# Replacements in a minibinder against a sulfurtransferase

The target is a sulfurtransferase from Gammaproteobacteria, and the binder is a helical protein of 94 residues.

Target sequence: MTHSIEFNGHYFDTDVQGFLKDRLLWSEELGRELARRDGVELTDEHWEVIHYFREYYDDYNIPPPIRMVIRVFKKAFGEEKANSRYLLSLFPEGATKSASKYAGLPKPKNCK

Starting design: NEEEEEEEEEEELDEEEEAAVDALIRQFFPLLEAIRQRHRQRRRGGRRERRRRLRAWVRRQKRRLLREFPGFEDLVDHFEIMANNLINKLDQEQ

Folding the sequences together gives this model.
């Protein structure tokens, strides 16, 4: 079954869960729309995580492990933004799955 | 007093485990940089031979990391994926 979303007069192919099929078509506006469809309003704190996921994926073609995100965030932002509870507060369905989705990245292979 | 000793032991184990994870992750980026350096080296053979040489090197690092960090197979597997994807990216960029 083929799925797509319409945004600003354009159609973007996705899987059934809303993961964008062509990450090169992504924009921050599309990312915000994907989150909005999940009922999530993206704040600056969400964007810190989403941008890190895109940068990491651009280099290594996989999302970062959460333990690495936590360590990087500790150095960049301090301990209050460097723990699983914080990340879960931003992404209740799981940071790896949701940040990848809103970053327009493929669905992580170990997520359902 | 037993409760105090148990809490201190659990905190030390958590700290020791956390330190092991930190040490493992700290090795990732120097190893990835080593891949970039080895990819730039002039050697006989083409792209296929270079890829084979680099993947063999990555397999050796994976085996070493598994021995040094038992119980962290998920992170070591992640490193192997990063490394192989980096090799593919470098081959595409020339």

All structures and changes in binding described here come from computation, not measurement.

The starting design meets the target with helices 1 and 3. On helix 1, V21 rests against target R67, D22 forms a salt bridge with target R71, and I25, F28 and F29 gather around target M68. F29 and L32 touch target Y60. Helix 3 follows the target's loop from N61 to P65 with L75, H78, I81 and N85, while M82 meets target Y56 and Y60, and K89 reaches target D58 and D59.

Each variant is compared with the parent sequence, the best design up to that point. Residues belong to the binder unless marked as the target's.

## 1. L75I and H78M

L75 lies on target P65. H78 hydrogen-bonds to target Y56 and packs against target I62, P64 and P65. Together, these replacements are predicted to strongly disfavor binding.

The variant has no reliable modelled pose. Methionine cannot reproduce histidine's hydrogen bond, and isoleucine branches closer to the backbone than leucine, so either could spoil the fit. The parent sequence stays.

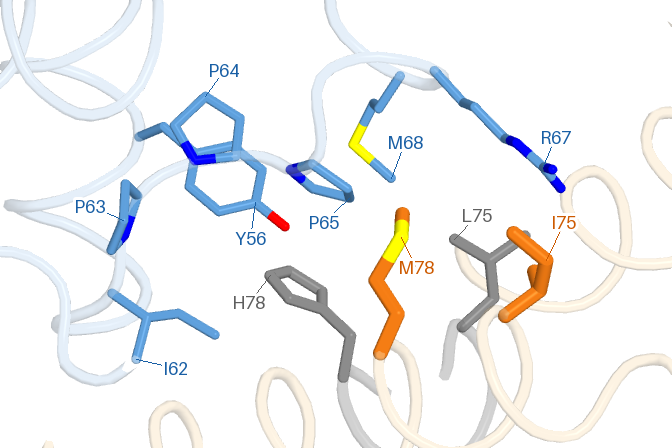
L75I and H78M laid onto the parent's pose, with old side chains gray, new ones orange, and target residues, including Y56, I62 and P65, blue. Each close-up shows one of several predicted models, with close polar atoms joined by dashes; the text goes by what most predictions agree on, which may be fewer bonds.

## 2. V21E and I25D

V21 touches target R67, and I25 touches target M68. Following both replacements, the complex shows greatly impaired predicted binding.

Again the binder has no dependable placement. Acids might seem suited to a surface bearing arginines, but burying charge beside target M68 is probably costly. The two effects cannot be separated, and neither replacement is kept.

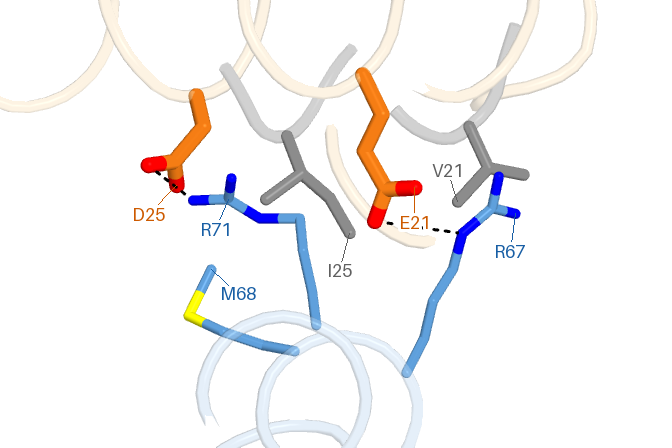
V21E and I25D with target R67, M68 and R71.

## 3. F72V and K89L

F72, in a loop, only grazes target R67. K89 forms a salt bridge with target D59 and a hydrogen bond to the backbone of target D58. In this variant, the binder's predicted hold on the target is stronger.

V72 still grazes target R67, and L89 lightly brushes target D58, D59 and Y60. Elsewhere, D74 gains a salt bridge with target R67, and N85 a hydrogen bond to the backbone of target N61. The binder may be seating better, though neither replacement can be credited alone. Both enter the parent sequence.

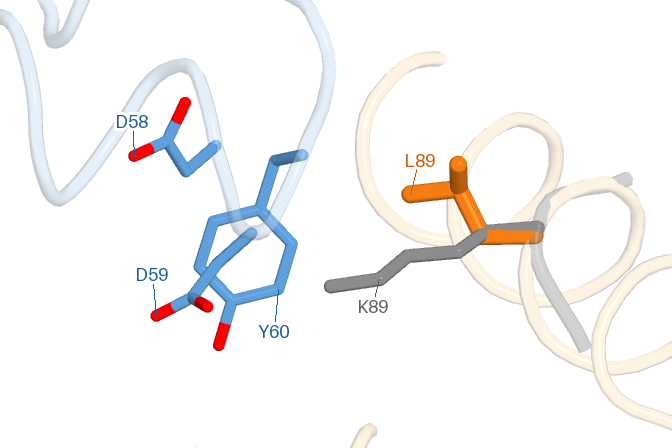
K89L with target D58, D59 and Y60.

## 4. E17Y and L75Q

In the new parent sequence, E17 forms a salt bridge with target R67, and L75 packs against target P65 and R67. Predicted binding after these replacements is sharply reduced.

Y17 finds no lasting contact, and Q75 only skims target P65. The D74 salt bridge and the bond from N85 to target N61 also disappear. Losing both charge pairing and nonpolar packing around target R67 is a likely cause. The variant is dropped.

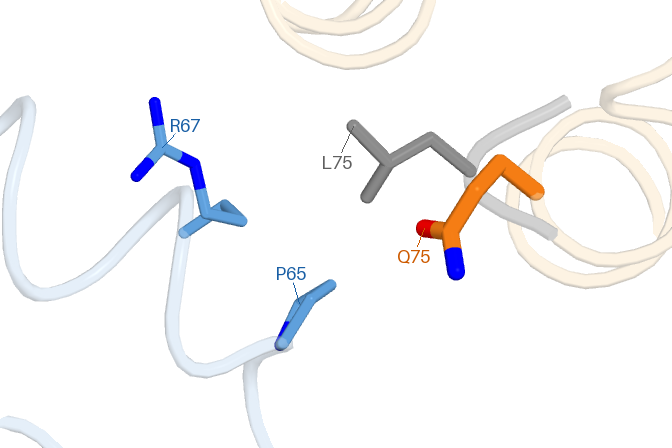
L75Q with target P65 and R67.

## 5. L86E

L86 makes only glancing contact with target D59. The L86E form is predicted to grip the target far less tightly.

E86 has no stable partner. H78 gains packing on target Y56, but L32 leaves target Y60, M82 leaves target Y56, and N85 loses its bond to target N61. Repulsion from the acidic target D58 and D59 may unsettle this end of the interface. L86 stays.

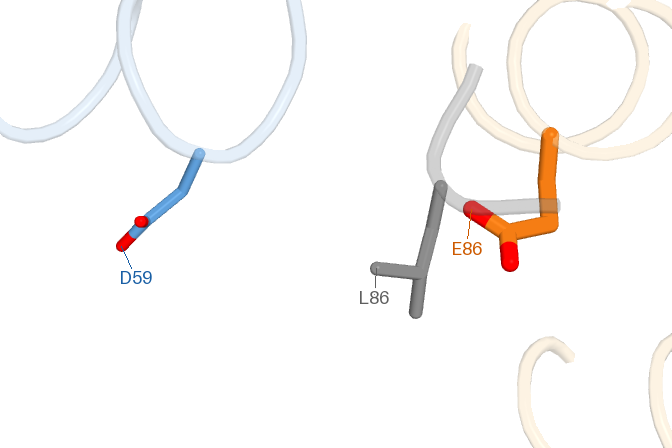
L86E with target D59.

## 6. L75H

This replacement alters only the leucine lying against target P65 and R67. L75H is predicted to disfavor binding heavily.

H75 hardly reaches either residue. E17 and D74 lose their salt bridges to target R67, which pairs with E18 instead. A flat, polar ring seems a poor substitute for leucine against proline and the hydrocarbon stem of arginine. The parent sequence is retained.

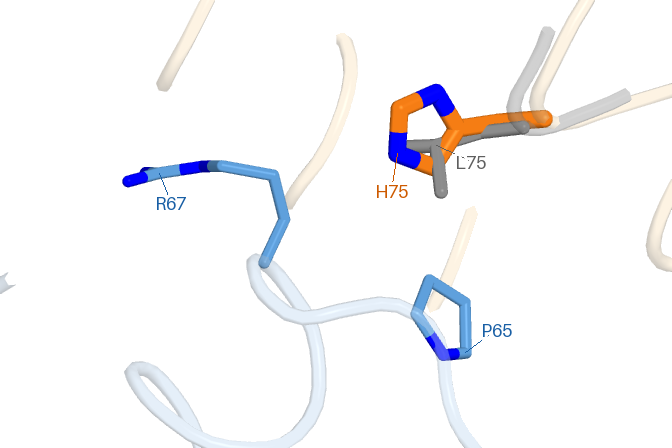
L75H with target P65 and R67.

## 7. N85S

N85 hydrogen-bonds to the backbone of target Y60 and N61, and packs against the latter. Following N85S, the modelled complex shows severely impaired binding.

S85 bonds to and touches target Y60 but loses target N61. Serine's short hydroxyl side chain probably cannot span the loop backbone as asparagine's amide does. N85 stays.

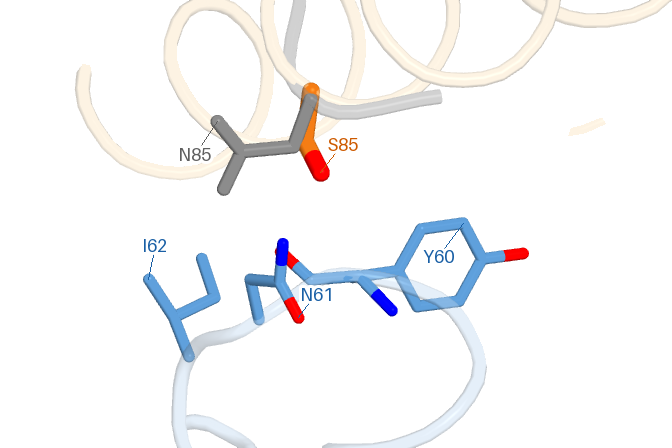
N85S with target Y60, N61 and I62.

## 8. M82D

M82 packs against target Y56 and Y60. In the M82D variant, the binder's computed hold is much weaker.

D82 touches and hydrogen-bonds to target Y56 but leaves target Y60. F29 gains contact with target Y56, while H78 trades its bond to that tyrosine for one to the backbone of target P63. N85 loses its bond to target N61. The new bonds probably cannot repay the cost of stripping water from a charge among aromatic rings. The replacement is discarded.

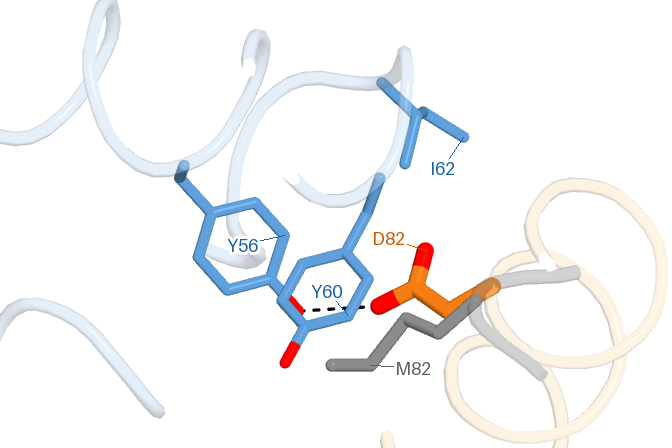
M82D with target Y56, Y60 and I62.

## 9. E18R and M82L

E18 is at the fringe of target K74, and M82 sits against the two target tyrosines. Predicted binding after this pair of replacements is greatly reduced.

R18 brings positive charge near target K74. L82 still touches target Y56 and Y60, but the binder shifts position. Charge repulsion, leucine's branched bulk or both could be responsible. Neither is carried forward.

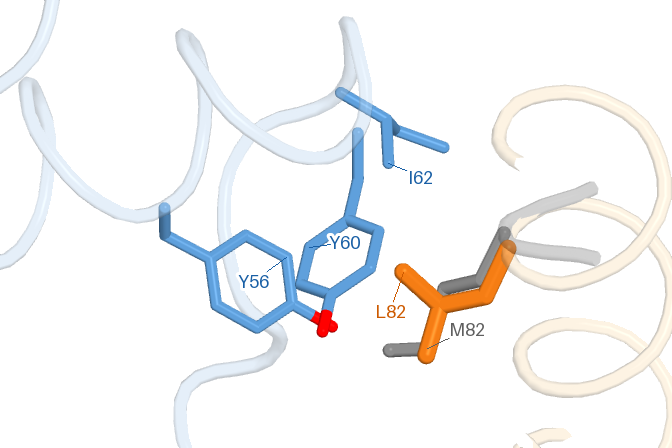
M82L with target Y56, Y60 and I62.

## 10. R36K

R36 has no consistent target contact in this parent sequence. The R36K form is expected to grip the target about as tightly.

K36 also lacks a partner and preserves the charge, which may explain the tolerance. The salt bridge from E17 to target R67 lapses without evident cost. R36 stays.

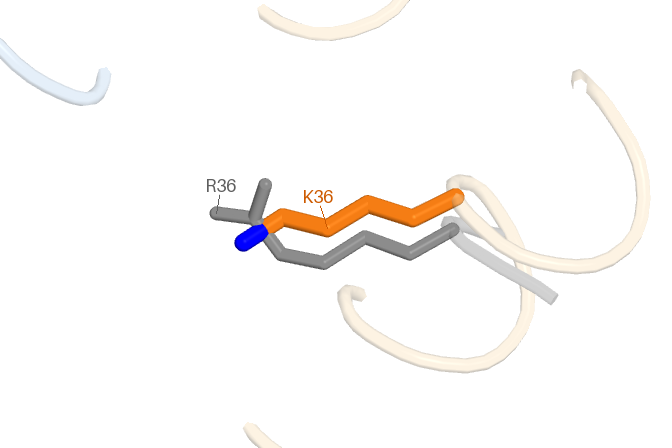
R36K, with no target residue close enough to draw.

## 11. R26E

R26 lies near the like charge of target R71 in the starting design, but makes no steady contact in the parent sequence. R26E has a roughly neutral predicted influence on binding.

E26 packs against target R71 and forms a salt bridge with it. That arginine already pairs with D22, and an exposed ion pair competes with water, so the addition may be worth little. It is not adopted.

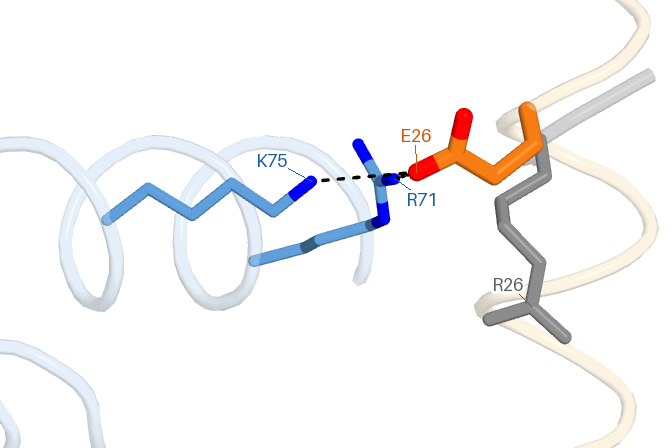
R26E with target R71 and K75.

## 12. I25F

I25 now packs against target M68 and R71. Following I25F, the complex shows essentially unchanged predicted binding.

F25 keeps both contacts and adds target R67, while the pose moves. The ring seems to be accommodated by repositioning the binder, which may offset the extra packing. I25 remains.

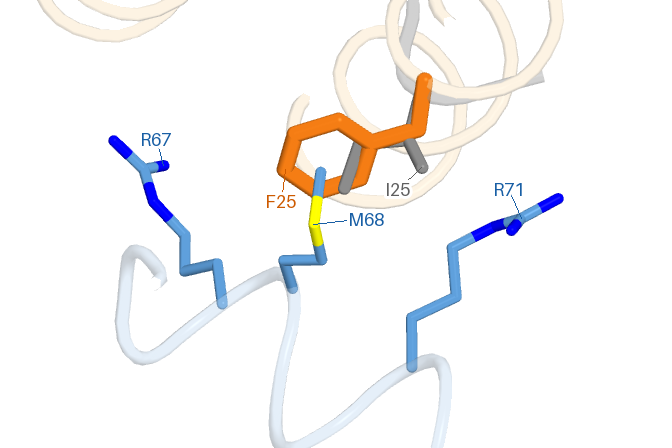
I25F with target R67, M68 and R71.

## 13. R26W

Here a large aromatic replaces R26, which has no regular target partner. In the R26W variant, the binder's modelled hold is about the same.

W26 lies across target R71, V72 and K75, while D22 stops packing against target R71. One contact may simply be traded for another at the rim. The parent sequence stands.

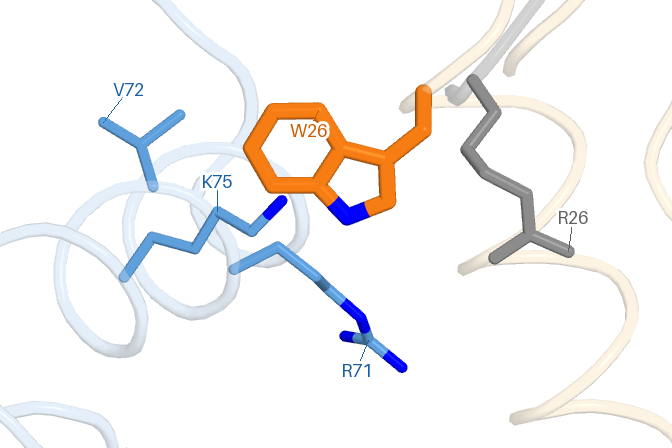
R26W with target R71, V72 and K75.

## 14. I25M

Methionine replaces the isoleucine that rests on target M68 and R71. Predicted binding after I25M is reduced.

M25 touches the same residues, and the distant N85 loses its bond to target N61. The local contacts do not explain the decline. Since isoleucine and phenylalanine fare similarly, methionine's greater flexibility may be the drawback. I25 is kept.

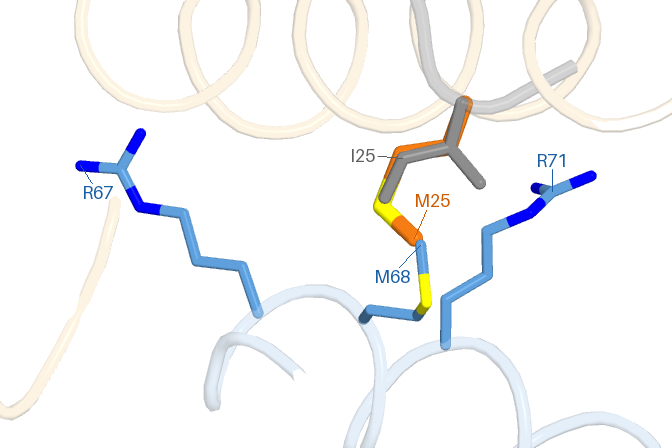
I25M with target R67, M68 and R71.

## 15. L75V

This replacement shortens the side chain that covers target P65 and R67. The L75V form is predicted to grip the target much less tightly.

V75 loses target P65 and scarcely meets target R67, and the binder shifts. Alongside L75H, this suggests that the position needs leucine's reach and shape as well as its nonpolar character. L75 stays.

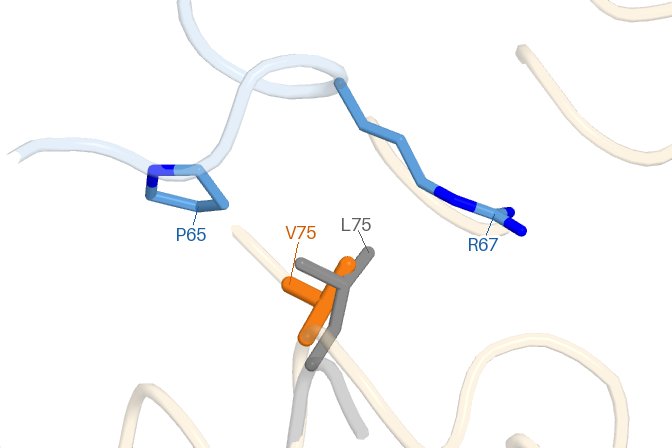
L75V with target P65 and R67.

## 16. M82A

Alanine removes most of the side chain that contacts target Y56 and Y60. M82A is predicted to favor binding.

A82 touches only target Y60, while F29 and H78 both gain packing against target Y56. A small side chain plausibly lets these rings close around the tyrosine. Unlike aspartate, alanine makes room without introducing charge, and it lacks leucine's bulk. M82A joins the parent sequence.

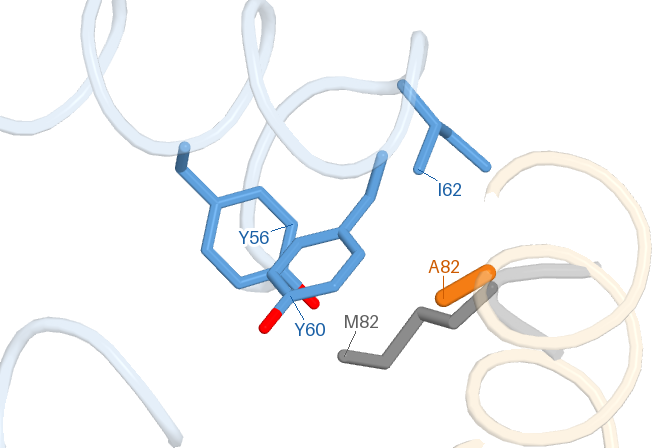
M82A with target Y56, Y60 and I62.

## 17. E33Q

E33 makes no persistent contact with the target. Following E33Q, the complex shows virtually unchanged computed binding.

Q33 is equally unengaged, so the charge here probably matters little. The replacement is not kept.

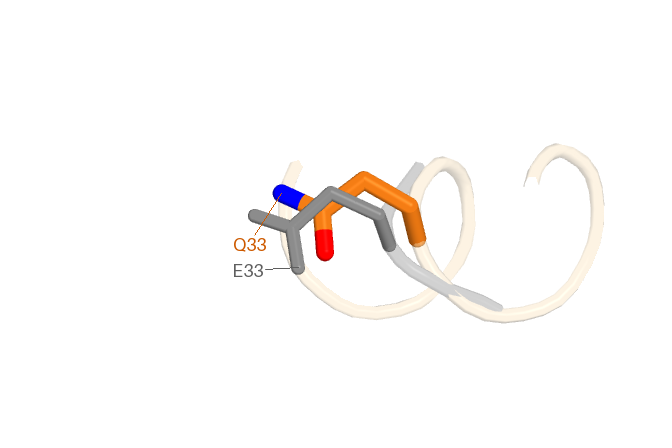
E33Q, with no target residue near enough to draw.

## The final design

The best design is variant 16, which carries F72V, M82A and K89L. Its predicted binding is far better than the starting design's, and its interface is modelled with confidence. In that model, L86 and L89 both pack against target Y60, and R36 forms a salt bridge with target D59.

Final sequence: NEEEEEEEEEEELDEEEEAAVDALIRQFFPLLEAIRQRHRQRRRGGRRERRRRLRAWVRRQKRRLLREFPGVEDLVDHFEIAANNLINLLDQEQ

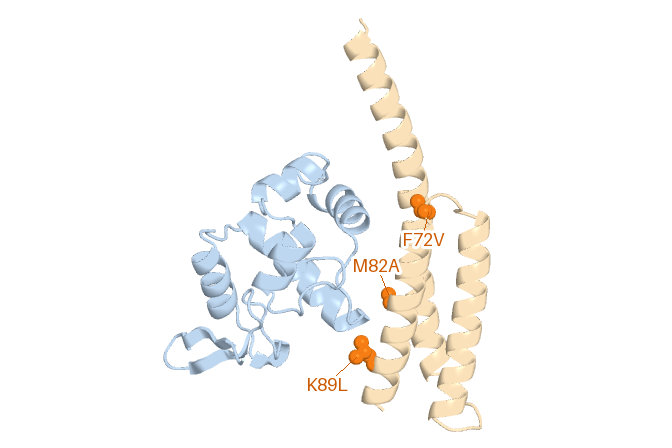
The final complex, with the target pale blue, the binder pale orange, and side chains that differ from the start as orange spheres.

## What this target wants from a binder

The predictions favor nonpolar packing around target Y56, Y60, P65 and M68. On helix 3, they favor leucine at 75 against target P65 and R67, small uncharged alanine at 82, and asparagine at 85 to bond with the target's loop backbone. H78 and I81 pack against target I62, and H78 also bonds to target Y56, though neither is tested alone. L86 and L89 join L32 at target Y60, with the benefit of L89 seen only together with V72.

On helix 1, position 25 does best with isoleucine or phenylalanine, beside F28 and F29 at target M68. Acidic E17, D22 and D74 complement target R67 and R71, but extra rim contacts from position 26 bring no predicted gain. Positions 33 and 36 tolerate the conservative replacements tried.

The predictions argue against acids at 82 or 86, a shorter or polar side chain at 75, serine at 85 and methionine at 25. Placing acids at both 21 and 25 is also disfavored.